A phenylalanine in a loop near the end of the target chain offers a broad aromatic face, with a tyrosine and two arginines close by. The target is glycerol dehydrogenase from the Terrabacteria group, possibly one domain of it, and the binder is a helical miniprotein of 75 residues. All structures and binding effects here are computed estimates that only experiment could confirm.

Target sequence: MAKILCSPSKYVQGAGELKKLGEYAQKYGKKALVLITESGYKRIGDVVNTGFEGYEITPVYEYFNRECSKNEINRLVDIMNEKGCDVVIGIGGGKILDTAKAVAYYKEAPVLICPTIASTDAPCSALSVIYTDAGVFEEYLFLPANPDMVLMDRDHCKVTGKTYRFRNG

Starting binder: GEEMTLEELTLRMLAQAAQAEDPEEAIDRQERSLRENGDEMDEEDRVHFQGMLDYLRRVARDPERLRRMREVFRQ

Structure prediction before any mutation:
Amino acid sequence: MAKILCSPSKYVQGAGELKKLGEYAQKYGKKALVLITESGYKRIGDVVNTGFEGYEITPVYEYFNRECSKNEINRLVDIMNEKGCDVVIGIGGGKILDTAKAVAYYKEAPVLICPTIASTDAPCSALSVIYTDAGVFEEYLFLPANPDMVLMDRDHCKVTGKTYRFRNG
Amino acid sequence: GEEMTLEELTLRMLAQAAQAEDPEEAIDRQERSLRENGDEMDEEDRVHFQGMLDYLRRVARDPERLRRMREVFRQ
């Protein structure tokens, strides 16, 4: 079991990049499981839909149930199998992005993550935090690789700059 | 002290515990530091790190799980 912490295969940042999501995603598959919250879809679903227009890829939207849990991951893997999705796209905050990475890992599919809130301009990790359905921390899933792509649309991502000072002693 | 994102801090603390000769002593130091610096950390993140420390204690007390975790963080 090797552990490697490295940059994503591709990092894209800019205003309006979500309107080009299909341009990027069609290189990875033809039917994308797009994981987003219901409130996220109400807020930016029109932008994301525009991003798929005119490209050779079709979105299958699934609402995230708010927990990166084994049950949610399994449910989404089953949906990918049922609907024939071959790429995963996560749009949202940390829990949804962790879920997208985990689902893609178990499906052996490419994953693109689109943060809508991040602590830095270059959020990337090969780690998913697994919770129970009740929201209680359960374990870490250590992934073999960083996401295939990170797409940060500056019109729809807030960079908090939040950091912590930590010292022994 | 070094300033870190939540993700960077999480990985640092996991590696410290995995690489320590006495993981429970390392976890005790991490818990003390969390208590001393907790005012600078929002409540959601403090709850997350307390959960992580509780998890690490369970791992440290299970030799097979500890061995596996050390393999993940081995240099």

Mutations always refer to the binder, and residues numbered above 75 always belong to the target. Each trial is built on, and compared with, the best design so far, called the working design.

The first trial introduces p.Gly1Ser and p.Arg74Gln, and the predicted grip on the target is far tighter than before. Residue 1 only grazes Arg165 to Arg167, and residue 74 in helix 4 makes no steady contact, before or after. The binder's Glu7 and Arg12 gain hydrogen bonds to Ser119 and Asn168, while its salt bridges to Lys162 disappear. The mutated residues' own contacts do not explain the gain. This variant becomes the working design.

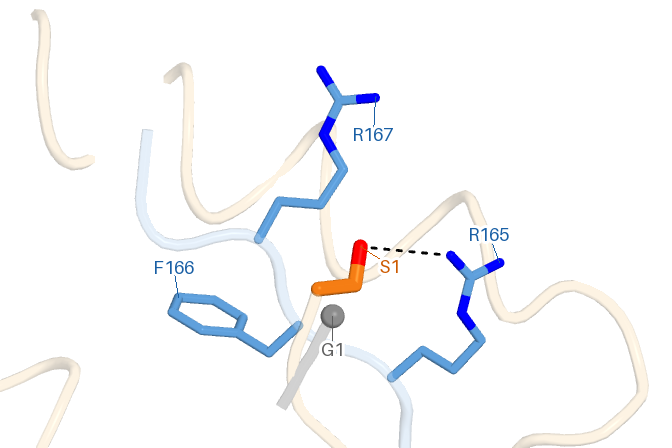
The site of p.Gly1Ser beside Arg165, Phe166 and Arg167, with the old residue gray, the new orange and the target blue. In every panel, a dashed line is a polar contact in that particular model; the description keeps to bonds found in a majority of the models.

Given p.Glu3Ile, p.Arg29Ile, p.Glu36Ser and p.Phe49Glu, the model expects greatly diminished binding. No reliable pose emerges. In the working design, Glu36 in helix 2 pairs with Arg167 and Phe49 in helix 3 lies against Tyr164, so losing a salt bridge and putting a charge beside a ring are both plausible costs.

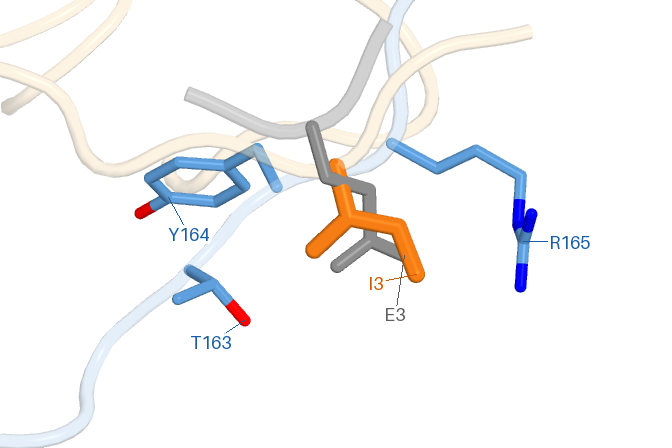
The p.Glu3Ile mutation near Thr163, Tyr164 and Arg165.

Predicted binding with p.Ser1Gly, p.Ser33Ile, p.Leu34Phe and p.Met52Ser worsens. In helix 2, Ile33 touches Phe166 and Gly169 but lacks serine's hydrogen bond to the Arg167 backbone, and Phe34 brushes the Phe166 ring that leucine packed against. Ser52 adds a hydrogen bond to Tyr140. The whole pose shifts, obscuring individual effects.

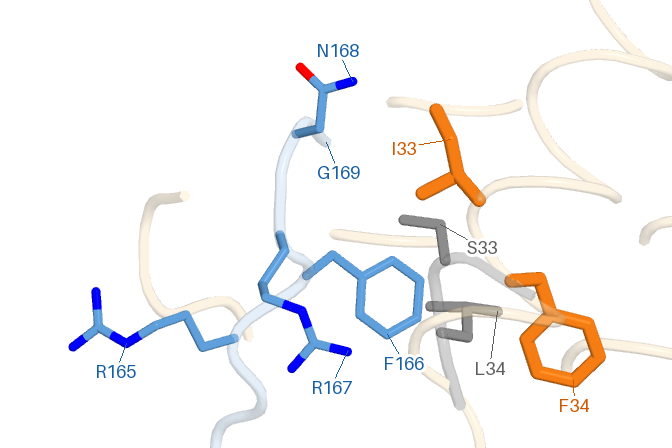
The p.Ser33Ile and p.Leu34Phe mutations along Arg165 to Gly169.

In the variant carrying p.Leu11Val, p.Ser33Arg and p.Asp42Leu, predicted recognition is poorer. Arg33 keeps the bond to the Arg167 backbone but no longer packs on Phe166, and the binder's Met13 and Gln16 also leave that ring. Leu42, in a loop, retains its backbone bond to Tyr164. Reduced cover of Phe166 may be the cost.

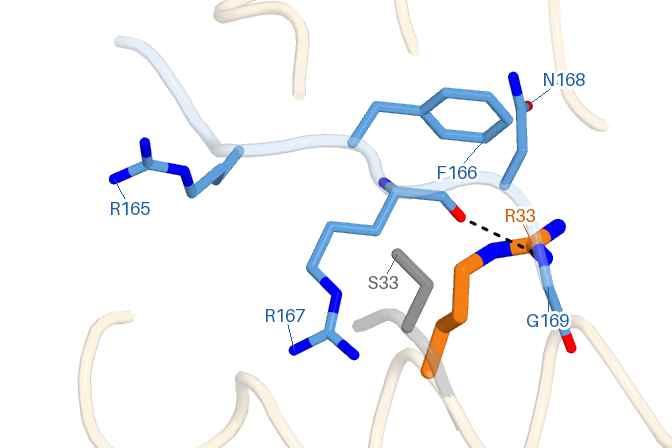
The p.Ser33Arg mutation beside Arg165 to Gly169.

With p.Glu2Asp, p.Glu40Pro and p.Arg58Lys, the modelled grip is far looser, and no trustworthy pose remains. Glu2 normally bonds to the Phe166 backbone and to Asn168, which the shorter aspartate might not reach. Proline, lacking an amide hydrogen, could distort the end of helix 2, where the Glu40 backbone bonds to Lys162.

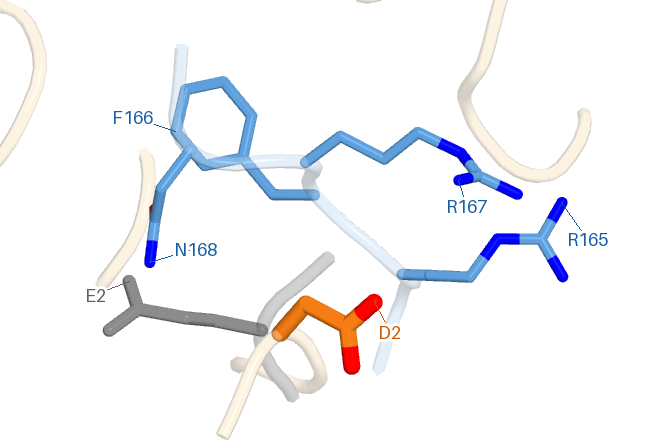
The p.Glu2Asp mutation near Arg165 to Asn168.

Given p.Gln16Arg and p.Glu40Arg, expected binding is sharply diminished, again without a dependable pose. Gln16 in helix 1 had packed on Phe166 and bonded to Asn168. Both mutations add positive charge near a loop already bearing Lys162, Arg165 and Arg167, which suggests repulsion.

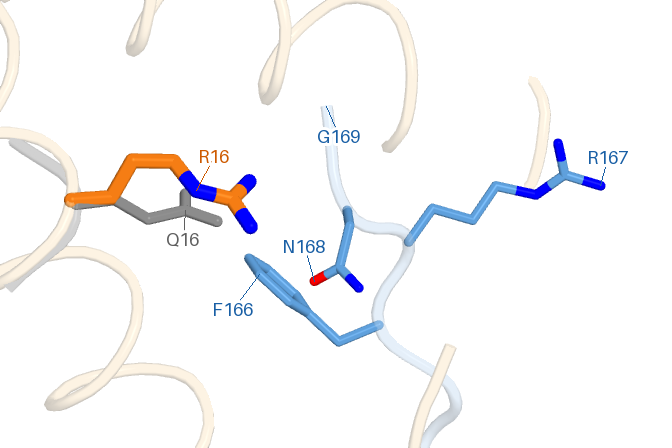
The p.Gln16Arg mutation beside Phe166 to Gly169.

Predicted binding with p.Met13Glu, p.Leu14Asn and p.Glu36Phe worsens greatly, and the model cannot place the binder with confidence. In helix 1, Met13 had rested on Phe166, and Leu14 on Tyr140 and Phe142. Polar replacements probably suit these rings poorly, and Phe36 cannot form glutamate's salt bridge to Arg167.

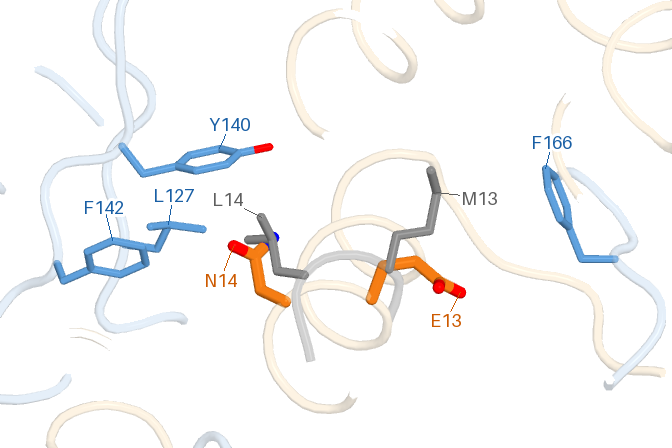
The p.Leu14Asn and p.Met13Glu mutations with Leu127, Tyr140, Phe142 and Phe166.

In the variant with p.Glu2Pro, p.Glu3Leu, p.Thr10Glu and p.Met69Leu, predicted recognition is better. Pro2 preserves the backbone bond to Phe166, while Leu3 exchanges a hydrogen bond to Thr163 for packing on Tyr164 and Arg165. Glu10 in helix 1 adds a hydrogen bond to Tyr140 while still packing against it. Leu69 in helix 4 reaches Phe142, which methionine did not steadily touch. Fuller cover of the aromatic residues may explain the gain, and all four mutations enter the working design.

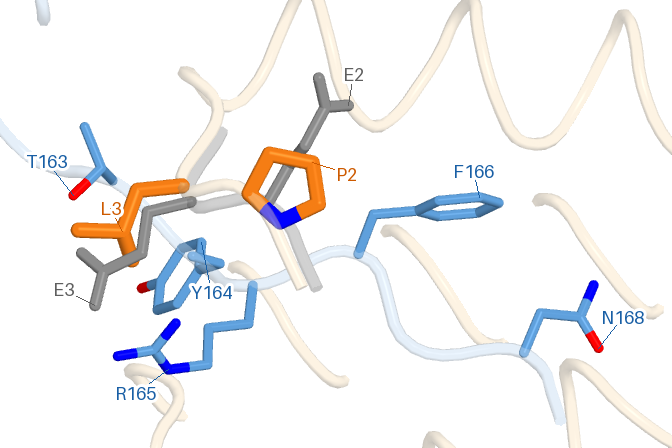
The p.Glu2Pro and p.Glu3Leu mutations along Thr163 to Phe166 and Asn168.

With p.Glu7Arg and p.Arg12Lys, both in helix 1, the computed grip is looser. Arg7 gives up glutamate's bond to Ser119 and finds Asp98, Ser125 and Leu127, but sits near the like-charged Lys101. Lys12 packs on Phe166 as arginine did, while the binder's Met13 loses that contact and its Glu8 approaches the acidic Asp121. A new salt bridge need not outweigh unfavorable neighbors.

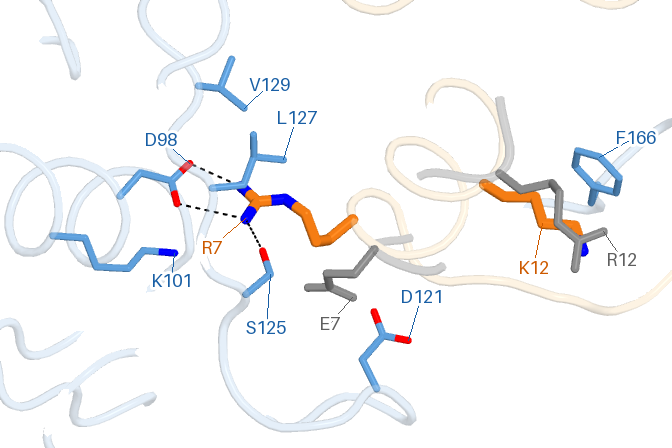
The p.Glu7Arg and p.Arg12Lys mutations with Asp98, Lys101, Ser125, Leu127 and Phe166.

Given p.Leu3Tyr, p.Glu7Ser, p.Arg29Tyr and p.Asp42Tyr, the model expects much diminished binding and finds no convincing pose. In the working design, Asp42 again pairs with Lys162, as tyrosine cannot. The bulky ring at position 3 might also disturb leucine's fit against Tyr164 and Arg165.

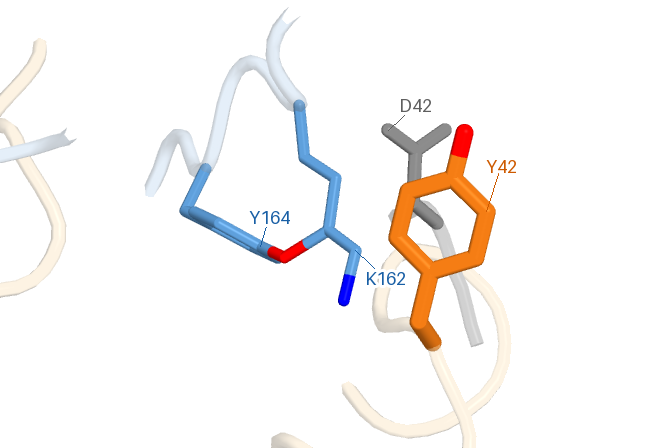
The p.Asp42Tyr mutation beside Lys162 and Tyr164.

Predicted binding with p.Gln19Glu, p.Ser33Ile, p.Met52Ala and p.Arg65Gln improves. Ser33 by now only skims Arg167, whereas Ile33 packs on Phe166, Asn168 and Gly169. Ala52 in helix 3 keeps methionine's contacts with Phe137 and Tyr140, and positions 19 and 65 make no steady contact. Isoleucine at 33 also appeared in an unsuccessful trial, so its value may depend on its companions, or on serine no longer having a bond to lose. All four mutations are carried forward.

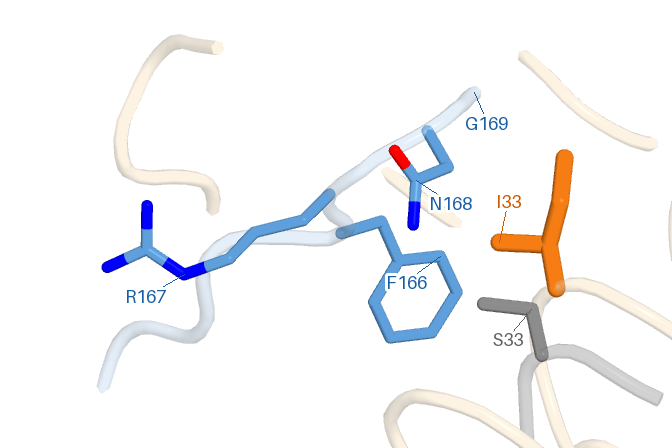
The p.Ser33Ile mutation against Phe166 to Gly169.

In the variant with p.Glu7Val, p.Arg12Asn, p.Leu14Phe and p.Leu34Phe, predicted recognition is far poorer. Val7 touches Asp121, Asn12 touches the target's Met1, and Phe34 packs on Phe166. However, Phe14 keeps only Tyr140 of leucine's two aromatic partners, and the binder's Asp45 loses its salt bridge to Lys162. The larger rings may unsettle the fit despite the new contacts.

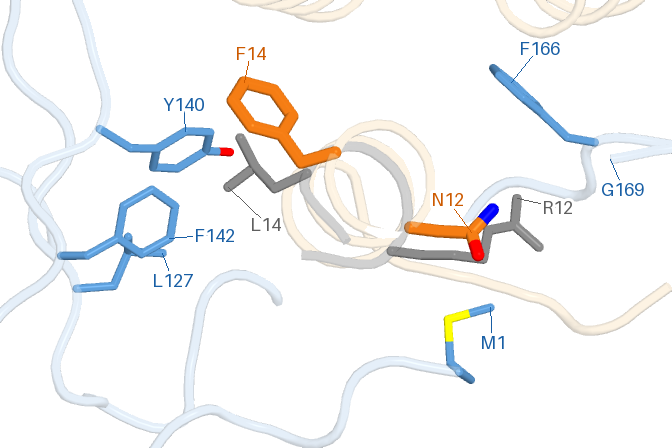
The p.Leu14Phe and p.Arg12Asn mutations with the target's Met1, Tyr140, Phe142 and Phe166.

With p.Glu8Gln, p.Leu9Met and p.Gly51Leu, the predicted grip is tighter. Glu8 had no steady partner, but neutral Gln8 hydrogen-bonds to Asp121, plausibly because the charges no longer repel. Met9 retains leucine's packing on Tyr164 and Phe166. In helix 3, Leu51 supplies a side chain against Phe137, which glycine scarcely reached, and may also steady the helix. These three mutations join the working design.

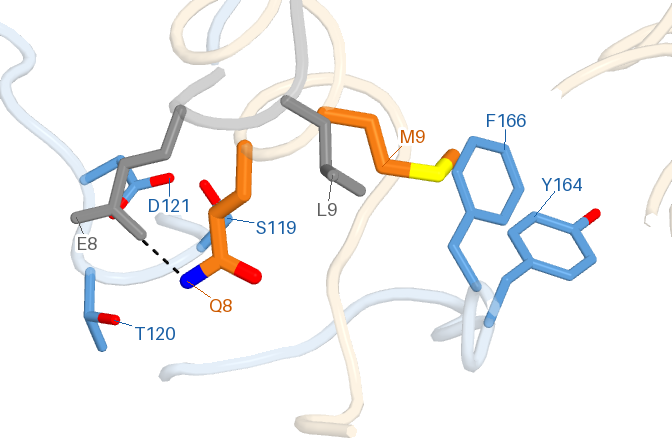
The p.Leu9Met and p.Glu8Gln mutations near Ser119, Asp121, Tyr164 and Phe166.

Given p.Glu7Leu, p.Gln8Gly, p.Val59Glu and p.Gln65Tyr, expected binding is greatly diminished, with no credible pose. Glycine removes the side chain that bonded to Asp121 and may loosen helix 1. Glutamate puts a charge where Val59 in helix 3 had packed on Phe142.

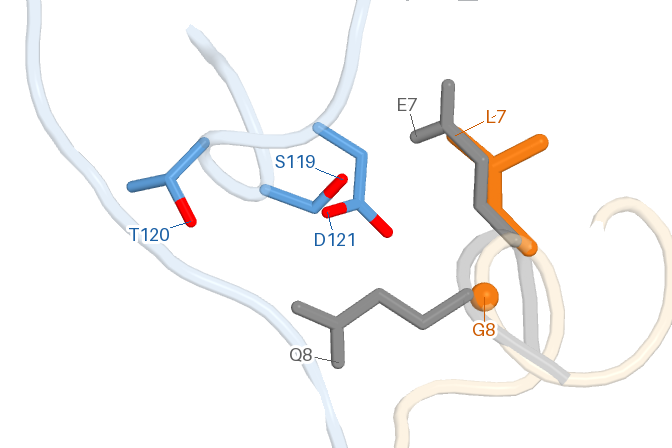
The p.Glu7Leu and p.Gln8Gly mutations near Ser119 to Asp121, laid onto the earlier design's pose.

Predicted binding with p.Pro2Asn, p.Met4Leu, p.Leu14Val and p.Val72Ile worsens greatly. Asn2 gains a backbone bond to Phe166 and Leu4 keeps one to Tyr164, but the binder's Ser1 loses its bond to the Phe166 backbone. The shorter Val14 no longer reaches Leu127, and Ile72 in helix 4 keeps Phe142 but leaves Ala126. These modest changes explain the large drop only in part.

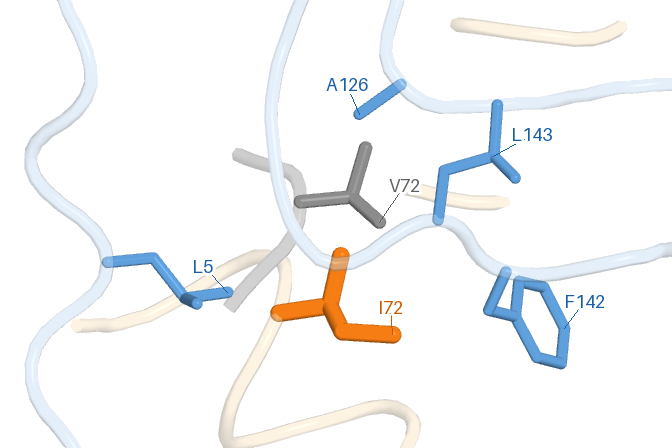
The p.Val72Ile mutation beside the target's Leu5, Ala126, Phe142 and Leu143.

In the variant with p.Pro2Tyr, p.Asn37Glu, p.Phe49Leu and p.Leu69Val, predicted recognition is far poorer. Glu37 in helix 2 still bonds to the Arg167 backbone, but packs on that arginine where asparagine packed on Phe166. Leu49 loses a faint contact with the same ring, while Val69 stays on Phe142. Tyr2 gains a backbone bond to Phe166 as Ser1 loses its own. Thinner cover of Phe166 may contribute.

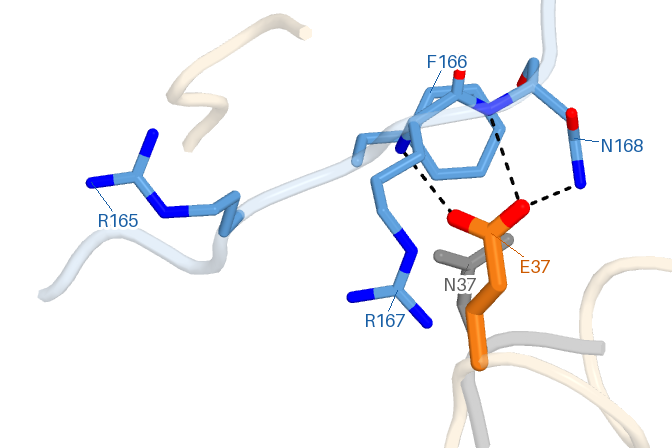
The p.Asn37Glu mutation beside Arg165 to Asn168.

The best design overall is the one completed by p.Glu8Gln, p.Leu9Met and p.Gly51Leu. It has a confidently modelled interface and is predicted to bind far better than the starting design.

Final binder: SPLMTLEQMELRMLAQAAEAEDPEEAIDRQERILRENGDEMDEEDRVHFQLALDYLRRVARDPEQLRRLREVFQQ

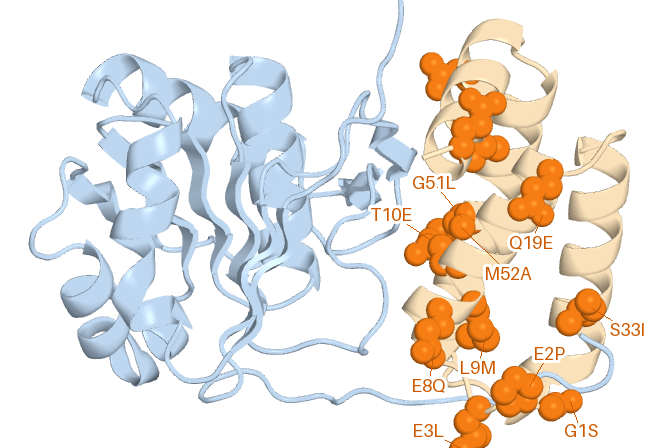
The final complex, with the target pale blue, the binder pale orange and side chains that differ from the start as orange spheres.

The predictions favor a binder that covers two aromatic patches, although every trial combines mutations and none isolates a single effect. At the target's Tyr164 and Phe166, they favor nonpolar side chains such as the binder's Met9, Ile33 and Met41, supported by Asn37 and by backbone hydrogen bonds from the N-terminal loop. At Phe137, Tyr140 and Phe142, they favor packing from Leu14, Leu51, Ala52, Tyr55, Val59, Leu69 and Val72, with Glu10 hydrogen-bonding to Tyr140.

Around these patches, the favored design matches the target's charges: acidic Asp42 and Asp45 meet Lys162, Glu40 meets Arg167, and neutral Gln8 faces Asp121. The predictions argue against adding positive charge near the basic loop, or making nonpolar contacts such as Leu14 and Val59 polar. Every variant that replaces Glu7, Arg12, Leu14, Leu34 or Asp42 fares worse in the model, so these binder positions call for caution.